Minibinder design against an Enterococcus glyoxalase-family protein

The target is a glyoxalase/fosfomycin resistance/dioxygenase domain-containing protein from Enterococcus.

Target sequence: MYQQLTANLMVDSIEETLVFYQEKLSFSLVASVPNDEGYLQFAIVEKDGLHLMFQERRNLIKEYPMLETSATKPGITLFIKVTDFDQLYQSLKSNVTLAADLHETFYGTKEFAILDNSGYVLTFAES

Starting binder, 85 residues: QLSEKEKEELVEDLAKLIKENFPDVKTSKEAQAILKNEEQLRKFAEELIETAISDGLKDPKSIYIRAFKRFAEYLFSSEDEKKKQ

Computed backbone of the complex, before any changes:
Amino acid sequence: MYQQLTANLMVDSIEETLVFYQEKLSFSLVASVPNDEGYLQFAIVEKDGLHLMFQERRNLIKEYPMLETSATKPGITLFIKVTDFDQLYQSLKSNVTLAADLHETFYGTKEFAILDNSGYVLTFAES
Amino acid sequence: QLSEKEKEELVEDLAKLIKENFPDVKTSKEAQAILKNEEQLRKFAEELIETAISDGLKDPKSIYIRAFKRFAEYLFSSEDEKKKQ
């Protein structure tokens, strides 16, 4: 029985990613791991009990060499169901890049999608 | 390949980092007891490091991050079990 799933996203800059997720999406920093030069290699953020992890590209490739790439290229999207959907849309629509503007699905729910600082697509859907 | 001294330093650094990052985390009583007891935390960190090495990781930075991630997952899983009770 599967019990929990947590995404670990490859990013070029943990610091820039934390700025985006904290300032635009109201995530809180849970933990971070610096390298010897003081730059962050890994971080965990949380909002409403949901966790996301970010790992700096070069460090992640050393852990999983099969992920080798010369640059971060987002290969997943995230689908996030939310309450207070209209409030979230109004707060974000002018402050982030939209990947898809507000629309209604054929089954009657509202959605929109944004791009984060690394180009990951986050779709927010009405619960 | 890590020498025994390098492994001991990595274990000590990991235990310190865990303590610094999770001082007030909501988790199970068992996990909280580990976080508050330096000897238990050190032993847990040592097991995490040894597990990462046995998984085949050789780079110290990768071993460190793998071990830290496993501890965070342990804390989050222990929180979920607490909520089920």
């Amino acid at each position: 029985m599967y019990q929990q799933l947590t995404a670990n996203l490859m990013v070029d800059s943990i610091e820039e990613t934390l700025v985006f997720y904290q300032e635009k999406l109201s995530f809180s920093l849970v933990a971070s791991v610096p390298n010897d030069e003081g730059y962050l290699q890994f971080a965990i953020v949380e909002k409403d009990g949901l966790h996301l992890m970010f790992q700096e590209r070069r460090n992640l490739i050393k852990e999983y060499p099969m992920l080798e790439t010369s640059a971060t290229k987002p290969g997943i999207t995230l689908f996030i169901k939310v309450t207070d959907f209209d409030q979230l849309y109004q707060s974000l629509k002018s402050n982030v890049t939209l990947a898809a503007d507000l629309h209604e699905t054929f089954y009657g729910t509202k959605e929109f999608a944004i791009l984060d600082n690394s180009g990951y697509v986050l779709t927010f859907a009405e619960s | 390949q890590l020498s025994e001294k390098e492994k001991e330093e990595l274990v000590e650094d990991l235990a310190k980092l865990i303590k610094e990052n999770f001082p007030d985390v909501k988790t199970s009583k068992e996990a909280q007891a580990i976080l508050k007891n330096e000897e238990q935390l050190r032993k847990f960190a040592e097991e995490l490091i040894e597990t990462a090495i046995s998984d085949g990781l050789k780079d110290p930075k990768s071993i460190y991050i793998r071990a830290f991630k496993r501890f965070a997952e342990y804390l989050f899983s222990s929180e979920d079990e607490k909520k089920k009770q």

All structures and outcomes here are computed rather than measured, and real binding may differ.

Round 1. The binding prediction for R66Y+D80G is a large loss. R66, on the binder's fourth helix, originally forms a salt bridge with target E63, while binder D80 only grazes target Q4. The variant cannot be placed on the target reliably, so its contacts are unknown. Tyrosine removes a charge pairing and glycine tends to loosen a helix, so either substitution could be responsible. The starting design remains the incumbent.

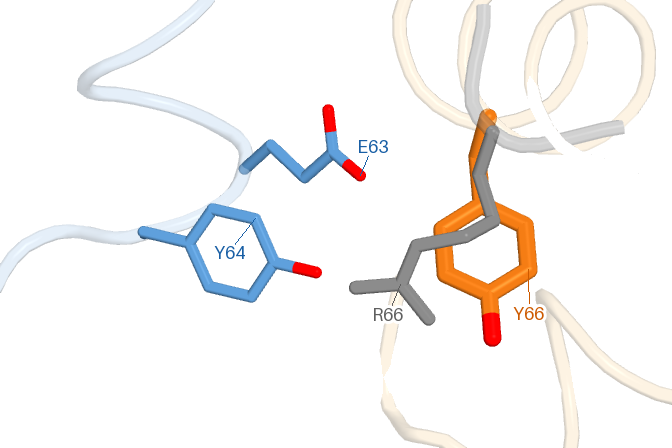
R66Y near target E63 and Y64, with the old side chain in gray, the new one in orange and target residues in blue. Dashes in these pictures mark polar contacts in a single prediction; some don't hold up in repeat predictions, and the text doesn't count them.

Round 2. Following K61Y, the modelled complex is about equally stable. Binder K61, also on helix 4, forms a salt bridge with D36 in a target loop. Tyrosine replaces this with a hydrogen bond to D36 and lies against both that residue and target N35. The added surface may offset the lost charge pairing. The incumbent keeps K61.

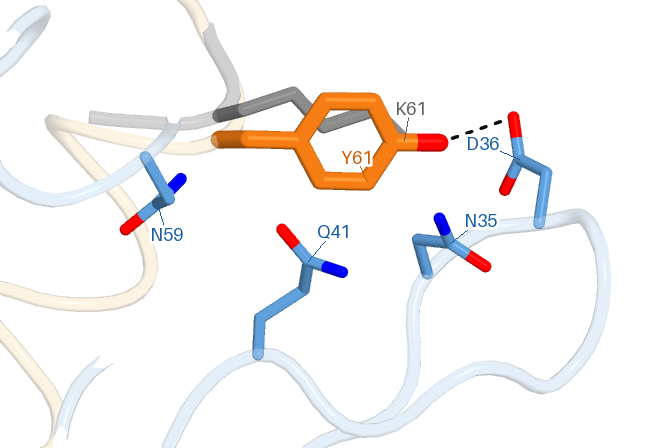
K61Y with target N35, D36, Q41 and N59.

Round 3. The sequence containing K61Q is predicted to bind more tightly. Glutamine gives up the salt bridge to target D36 and rests against target N35. Elsewhere, binder D59 gains a salt bridge with target K62 and binder I65 reaches target Q41, while binder F22 loses target V30. The D36 pairing appears dispensable, and the benefit may come from how the neighbouring residues settle. This variant becomes the incumbent.

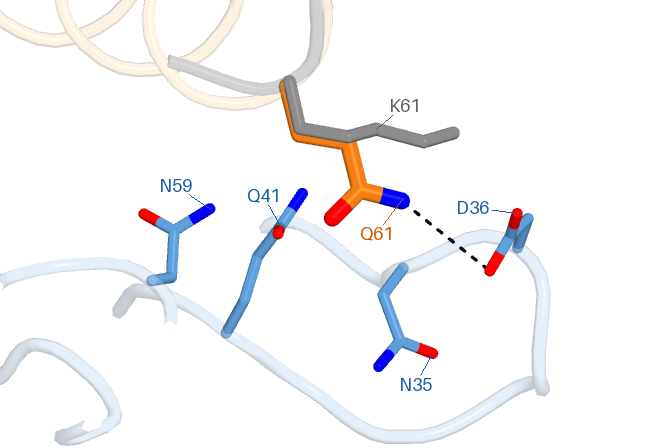
K61Q with target N35, D36, Q41 and N59.

Round 4. The F76S variant is predicted to bind less strongly. Binder F76, late in helix 4, covers V30, I44 and H51 on the target's strands. Serine leaves that patch and merely brushes target Q4. A small polar side chain presumably cannot bury this largely nonpolar surface, and the incumbent retains F76.

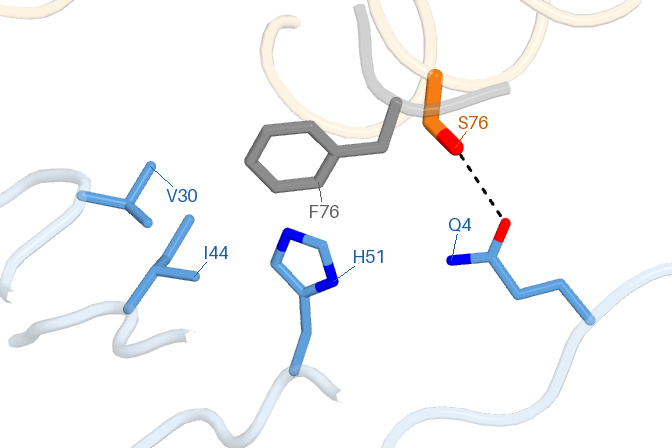
F76S with target Q4, V30, I44 and H51.

Round 5. With D59N+F76P, predicted binding weakens sharply. In a binder loop, neutral asparagine loses the salt bridge that D59 makes with target K62 and is left at the fringe of that side chain. Proline at binder position 76 makes no lasting contact with the target and, lacking a backbone NH, may also distort helix 4. The two effects cannot be separated, and neither substitution is kept.

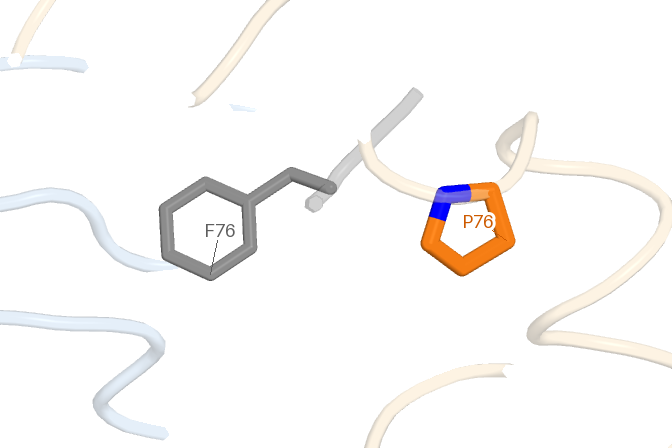
F76P, with the old binder overlaid on the new pose and no target residue near enough to draw.

Round 6. The computed binding call for F76I is essentially no change. Isoleucine keeps the binder's contact with target H51 but gives up V30 and I44, and binder I65 slips off target Q41. Set beside the serine result, this suggests that position 76 needs some hydrophobic bulk but can do without an aromatic ring. The incumbent stands.

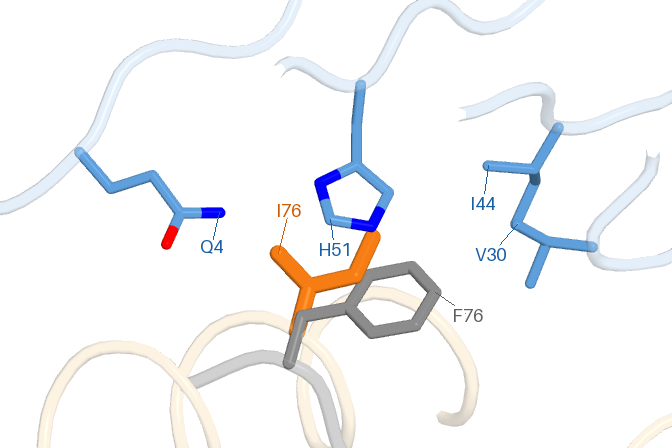
F76I with target Q4, V30, I44 and H51.

Round 7. Following E73K, the complex is expected to be about as stable as before. Binder E73, on helix 4, only skims target M53, whereas lysine lies against it, plausibly through its long aliphatic stem. Binder I65 again loses target Q41. The charge reversal brings no net benefit and is not adopted.

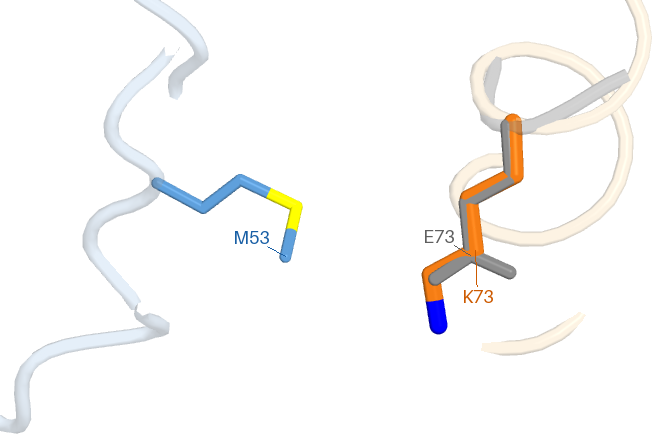
E73K with target M53.

Round 8. The sequence containing S62V is predicted to bind the target more tightly. Serine at binder position 62, early in helix 4, contacts target E63; valine contacts both K62 and E63 on that target helix. Binder I65 also picks up target Q55 and N59, and binder F22 regains target V30. Valine's methyl groups likely fit against the aliphatic parts of the charged side chains, helping to seat this end of the binder helix. S62V joins K61Q in the new incumbent.

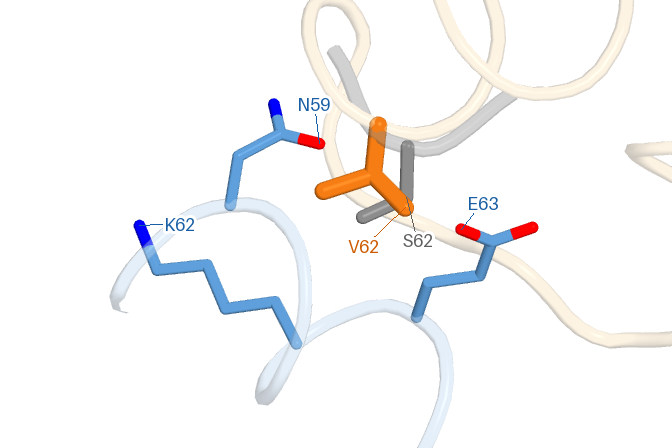
Binder S62V with target N59, K62 and E63.

Round 9. The S77E variant is expected to bind about as strongly as the incumbent. Serine and glutamate at this late position in binder helix 4 both make only glancing contact with Q4, in a target loop. The added charge finds no evident partner, and S77 stays.

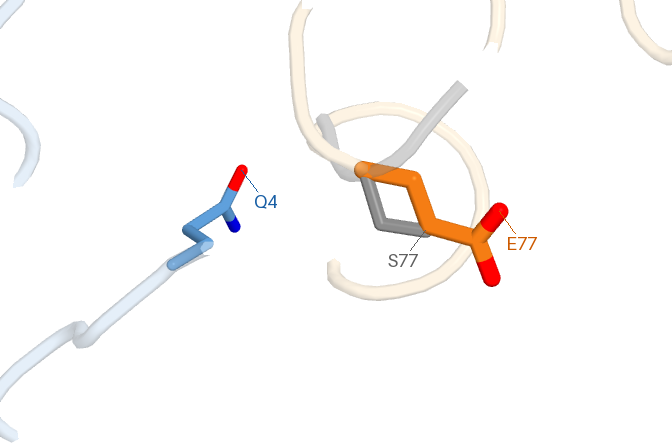
S77E with target Q4.

Round 10. With F22L+Q61L, predicted binding holds roughly steady. F22, in a binder loop, rests on target V30 and A31, but leucine hardly reaches V30. Binder L61 keeps target N35 and adds Q41, and binder E73 settles against target M53. Against these gains, binder L17 loses target V33, binder N21 loses its hydrogen bond to the backbone of target S32, and binder I65 loses target Q55. The changes may cancel, and the pair is set aside.

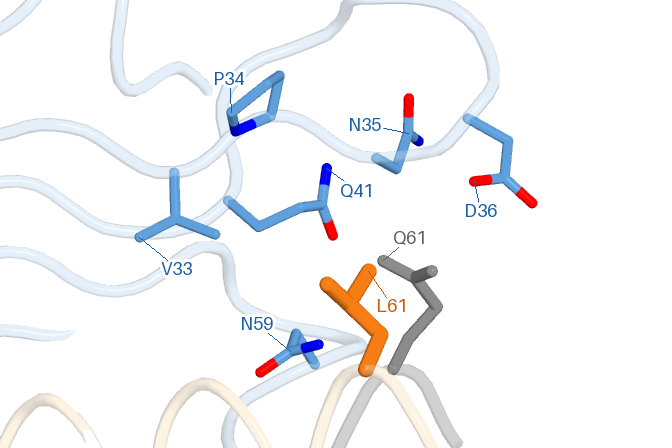
Q61L with target V33, P34, N35, D36, Q41 and N59.

Round 11. The binding prediction for V62I+E73S is a loss. Binder I62 adds target N59 to the K62 and E63 contacts, while binder S73 trades a faint contact with target M53 for an equally faint one with Q4. Meanwhile binder L57 leaves target E63, and binder I65 leaves target Q41 and Q55. The larger isoleucine may nudge its neighbours off the surface, though the serine could also contribute. The incumbent is unchanged.

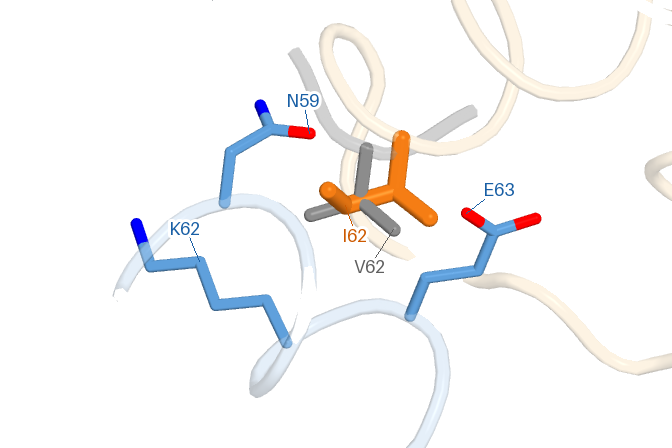
Binder V62I with target N59, K62 and E63.

Round 12. Following F22W+Y64L, the computed stability of the complex is about the same. Tryptophan keeps the binder loop against target V30 and A31 and extends to I44. On binder helix 4, leucine largely loses the contact that Y64 makes with target V33. More nonpolar coverage at one site may balance less at the other, and neither substitution is carried forward.

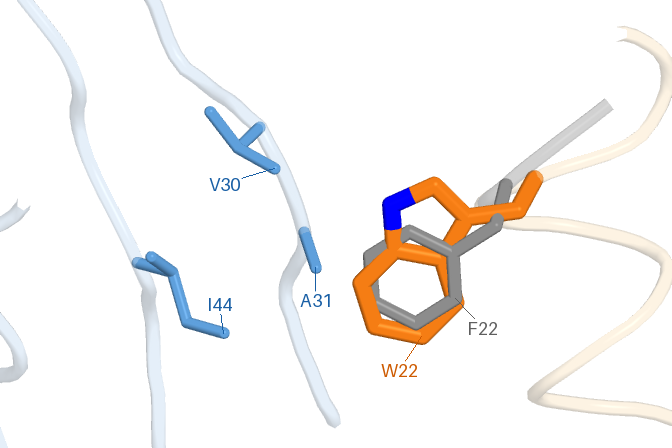
F22W with target V30, A31 and I44.

Round 13. The sequence containing I65V+F76L is expected to bind more tightly. Binder V65 releases target V33 but keeps Q41, F42, Q55 and N59. Binder L76 keeps target I44 while releasing V30 and H51. Elsewhere, binder L17 gains target P34 and binder Q61 forms a hydrogen bond with target Q41. Two smaller hydrophobic side chains may let helix 4 settle into a better fit, but neither is tested alone, so the credit belongs to the pair. Both enter the incumbent.

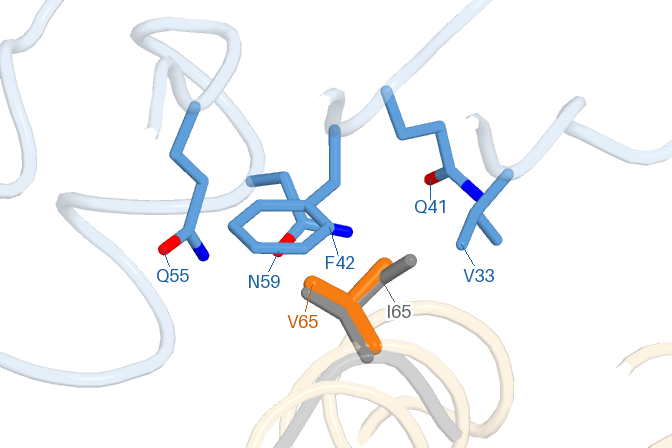
I65V with target V33, Q41, F42, Q55 and N59.

Round 14. The D13K variant is predicted to bind with much the same strength. D13, on binder helix 1, has no persistent contact with the target, whereas lysine forms a salt bridge with target D36. As at binder position 61, a charge pairing with this loop residue seems to be worth little, perhaps because water competes for it. The incumbent keeps D13.

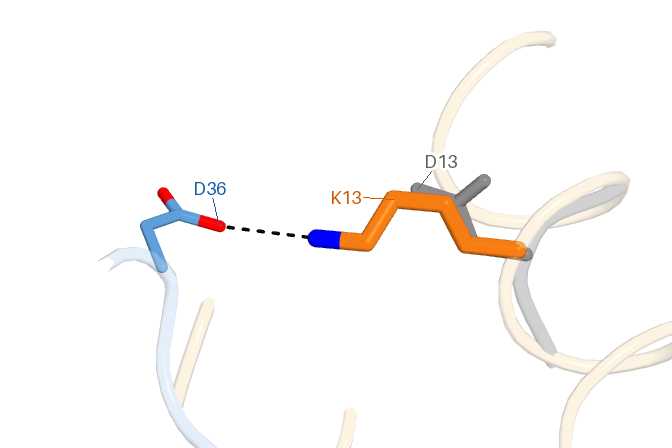
D13K with target D36.

Round 15. With S77E, now on the updated incumbent, modelled binding holds steady. Either binder side chain again only grazes target Q4. Shrinking the adjacent residue to leucine has apparently given position 77 no new role, and the substitution is dropped.

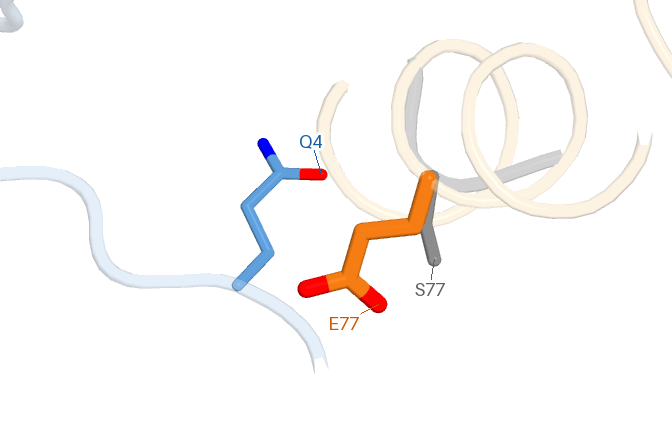
S77E with target Q4.

Round 16. The predicted binding call for E73L is no appreciable change. Leucine turns the binder's marginal contact with target M53 into a fuller one, a chemically reasonable match for methionine. Yet, as with lysine in round 7, reaching M53 brings no clear advantage. E73 remains in the incumbent.

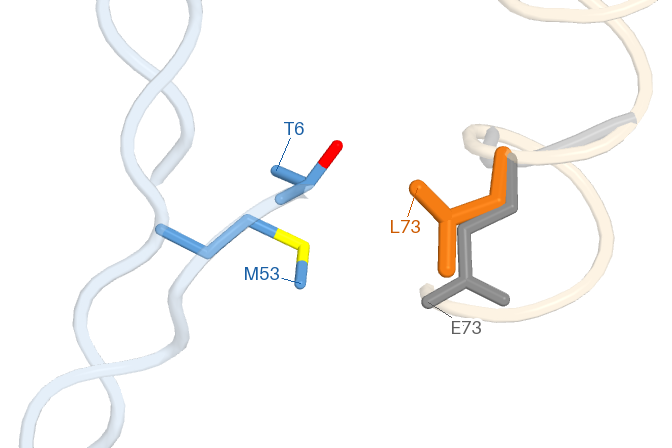
E73L with target T6 and M53.

Round 17. Following Q32R, the modelled complex is about equally stable. Position 32 lies on binder helix 2, where neither glutamine nor arginine engages the target consistently. That likely explains why the added charge makes no difference, and the incumbent stands.

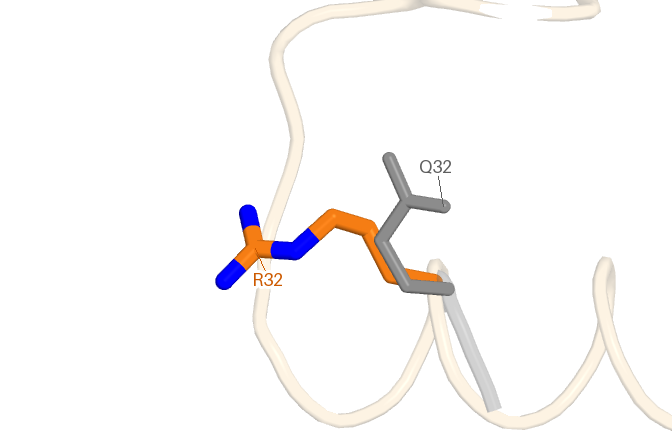
Binder Q32R, with no target residue near enough to draw.

Round 18. The sequence containing D59E is predicted to bind with about the same tightness. Glutamate in this binder loop preserves both the close contact and the salt bridge with target K62, although binder Q61 loses its hydrogen bond to target Q41. Either acid seems able to serve the lysine, and D59 is retained.

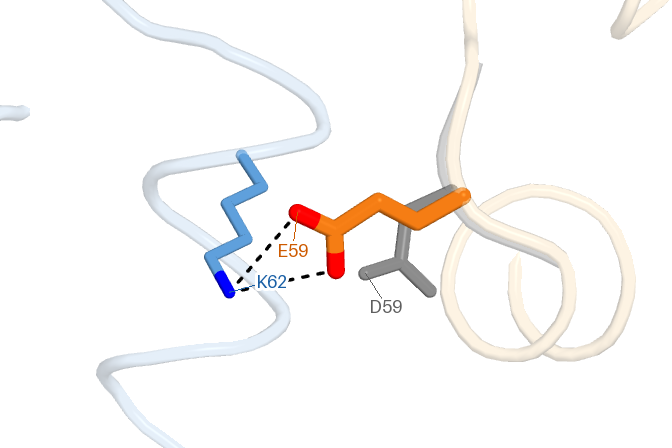
Binder D59E with target K62.

Round 19. The F22K variant is expected to bind far less strongly. In the incumbent, binder F22 sits against target A31. Lysine holds no stable contact with the target, and binder L17 also loses target P34. Leucine and tryptophan are tolerated here in earlier paired substitutions, so the likely problem is a charge beside a nonpolar stretch of target strand. F22 is kept.

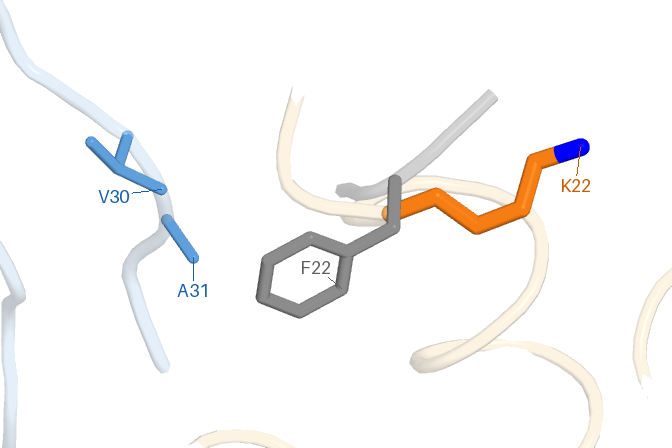
F22K with target V30 and A31.

The best design overall is the incumbent from round 13, carrying K61Q+S62V+I65V+F76L. It is predicted to bind far more strongly than the starting design, and its interface is modelled with confidence.

Final sequence: QLSEKEKEELVEDLAKLIKENFPDVKTSKEAQAILKNEEQLRKFAEELIETAISDGLKDPQVIYVRAFKRFAEYLLSSEDEKKKQ

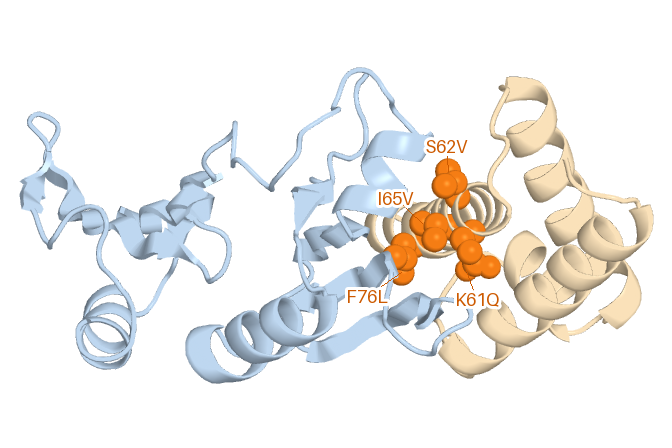
The whole final complex, with the target in pale blue, the binder in pale orange and the side chains that differ from the start as orange spheres.

The predictions favor a binder that covers the nonpolar face of the target's strands, around A31, V33, P34, F42 and I44. Binder L17, F22, Y64, V65, F68 and L76 provide that cover, and N21 adds a hydrogen bond to the backbone of target S32. Positions 22 and 76 appear to need hydrophobic side chains, with some freedom in size. Valine at 65 and leucine at 76 are favored as a pair.

Toward the target's helix, the predictions favor valine at binder position 62, against target K62 and E63, and glutamine at 61, beside target N35 and Q41. An acid at binder position 59 pairs with target K62. Binder R66 and K69 pair with target E63, and K69 also hydrogen-bonds to target Q55. These charges persist in the final design, though none is removed on its own to establish its value.

The predictions disfavor lysine at binder position 22 and serine at 76, along with the combinations R66Y+D80G, D59N+F76P and V62I+E73S. They show little to gain from a salt bridge to target D36, closer contact with target M53, or added charge at binder positions 32 and 77.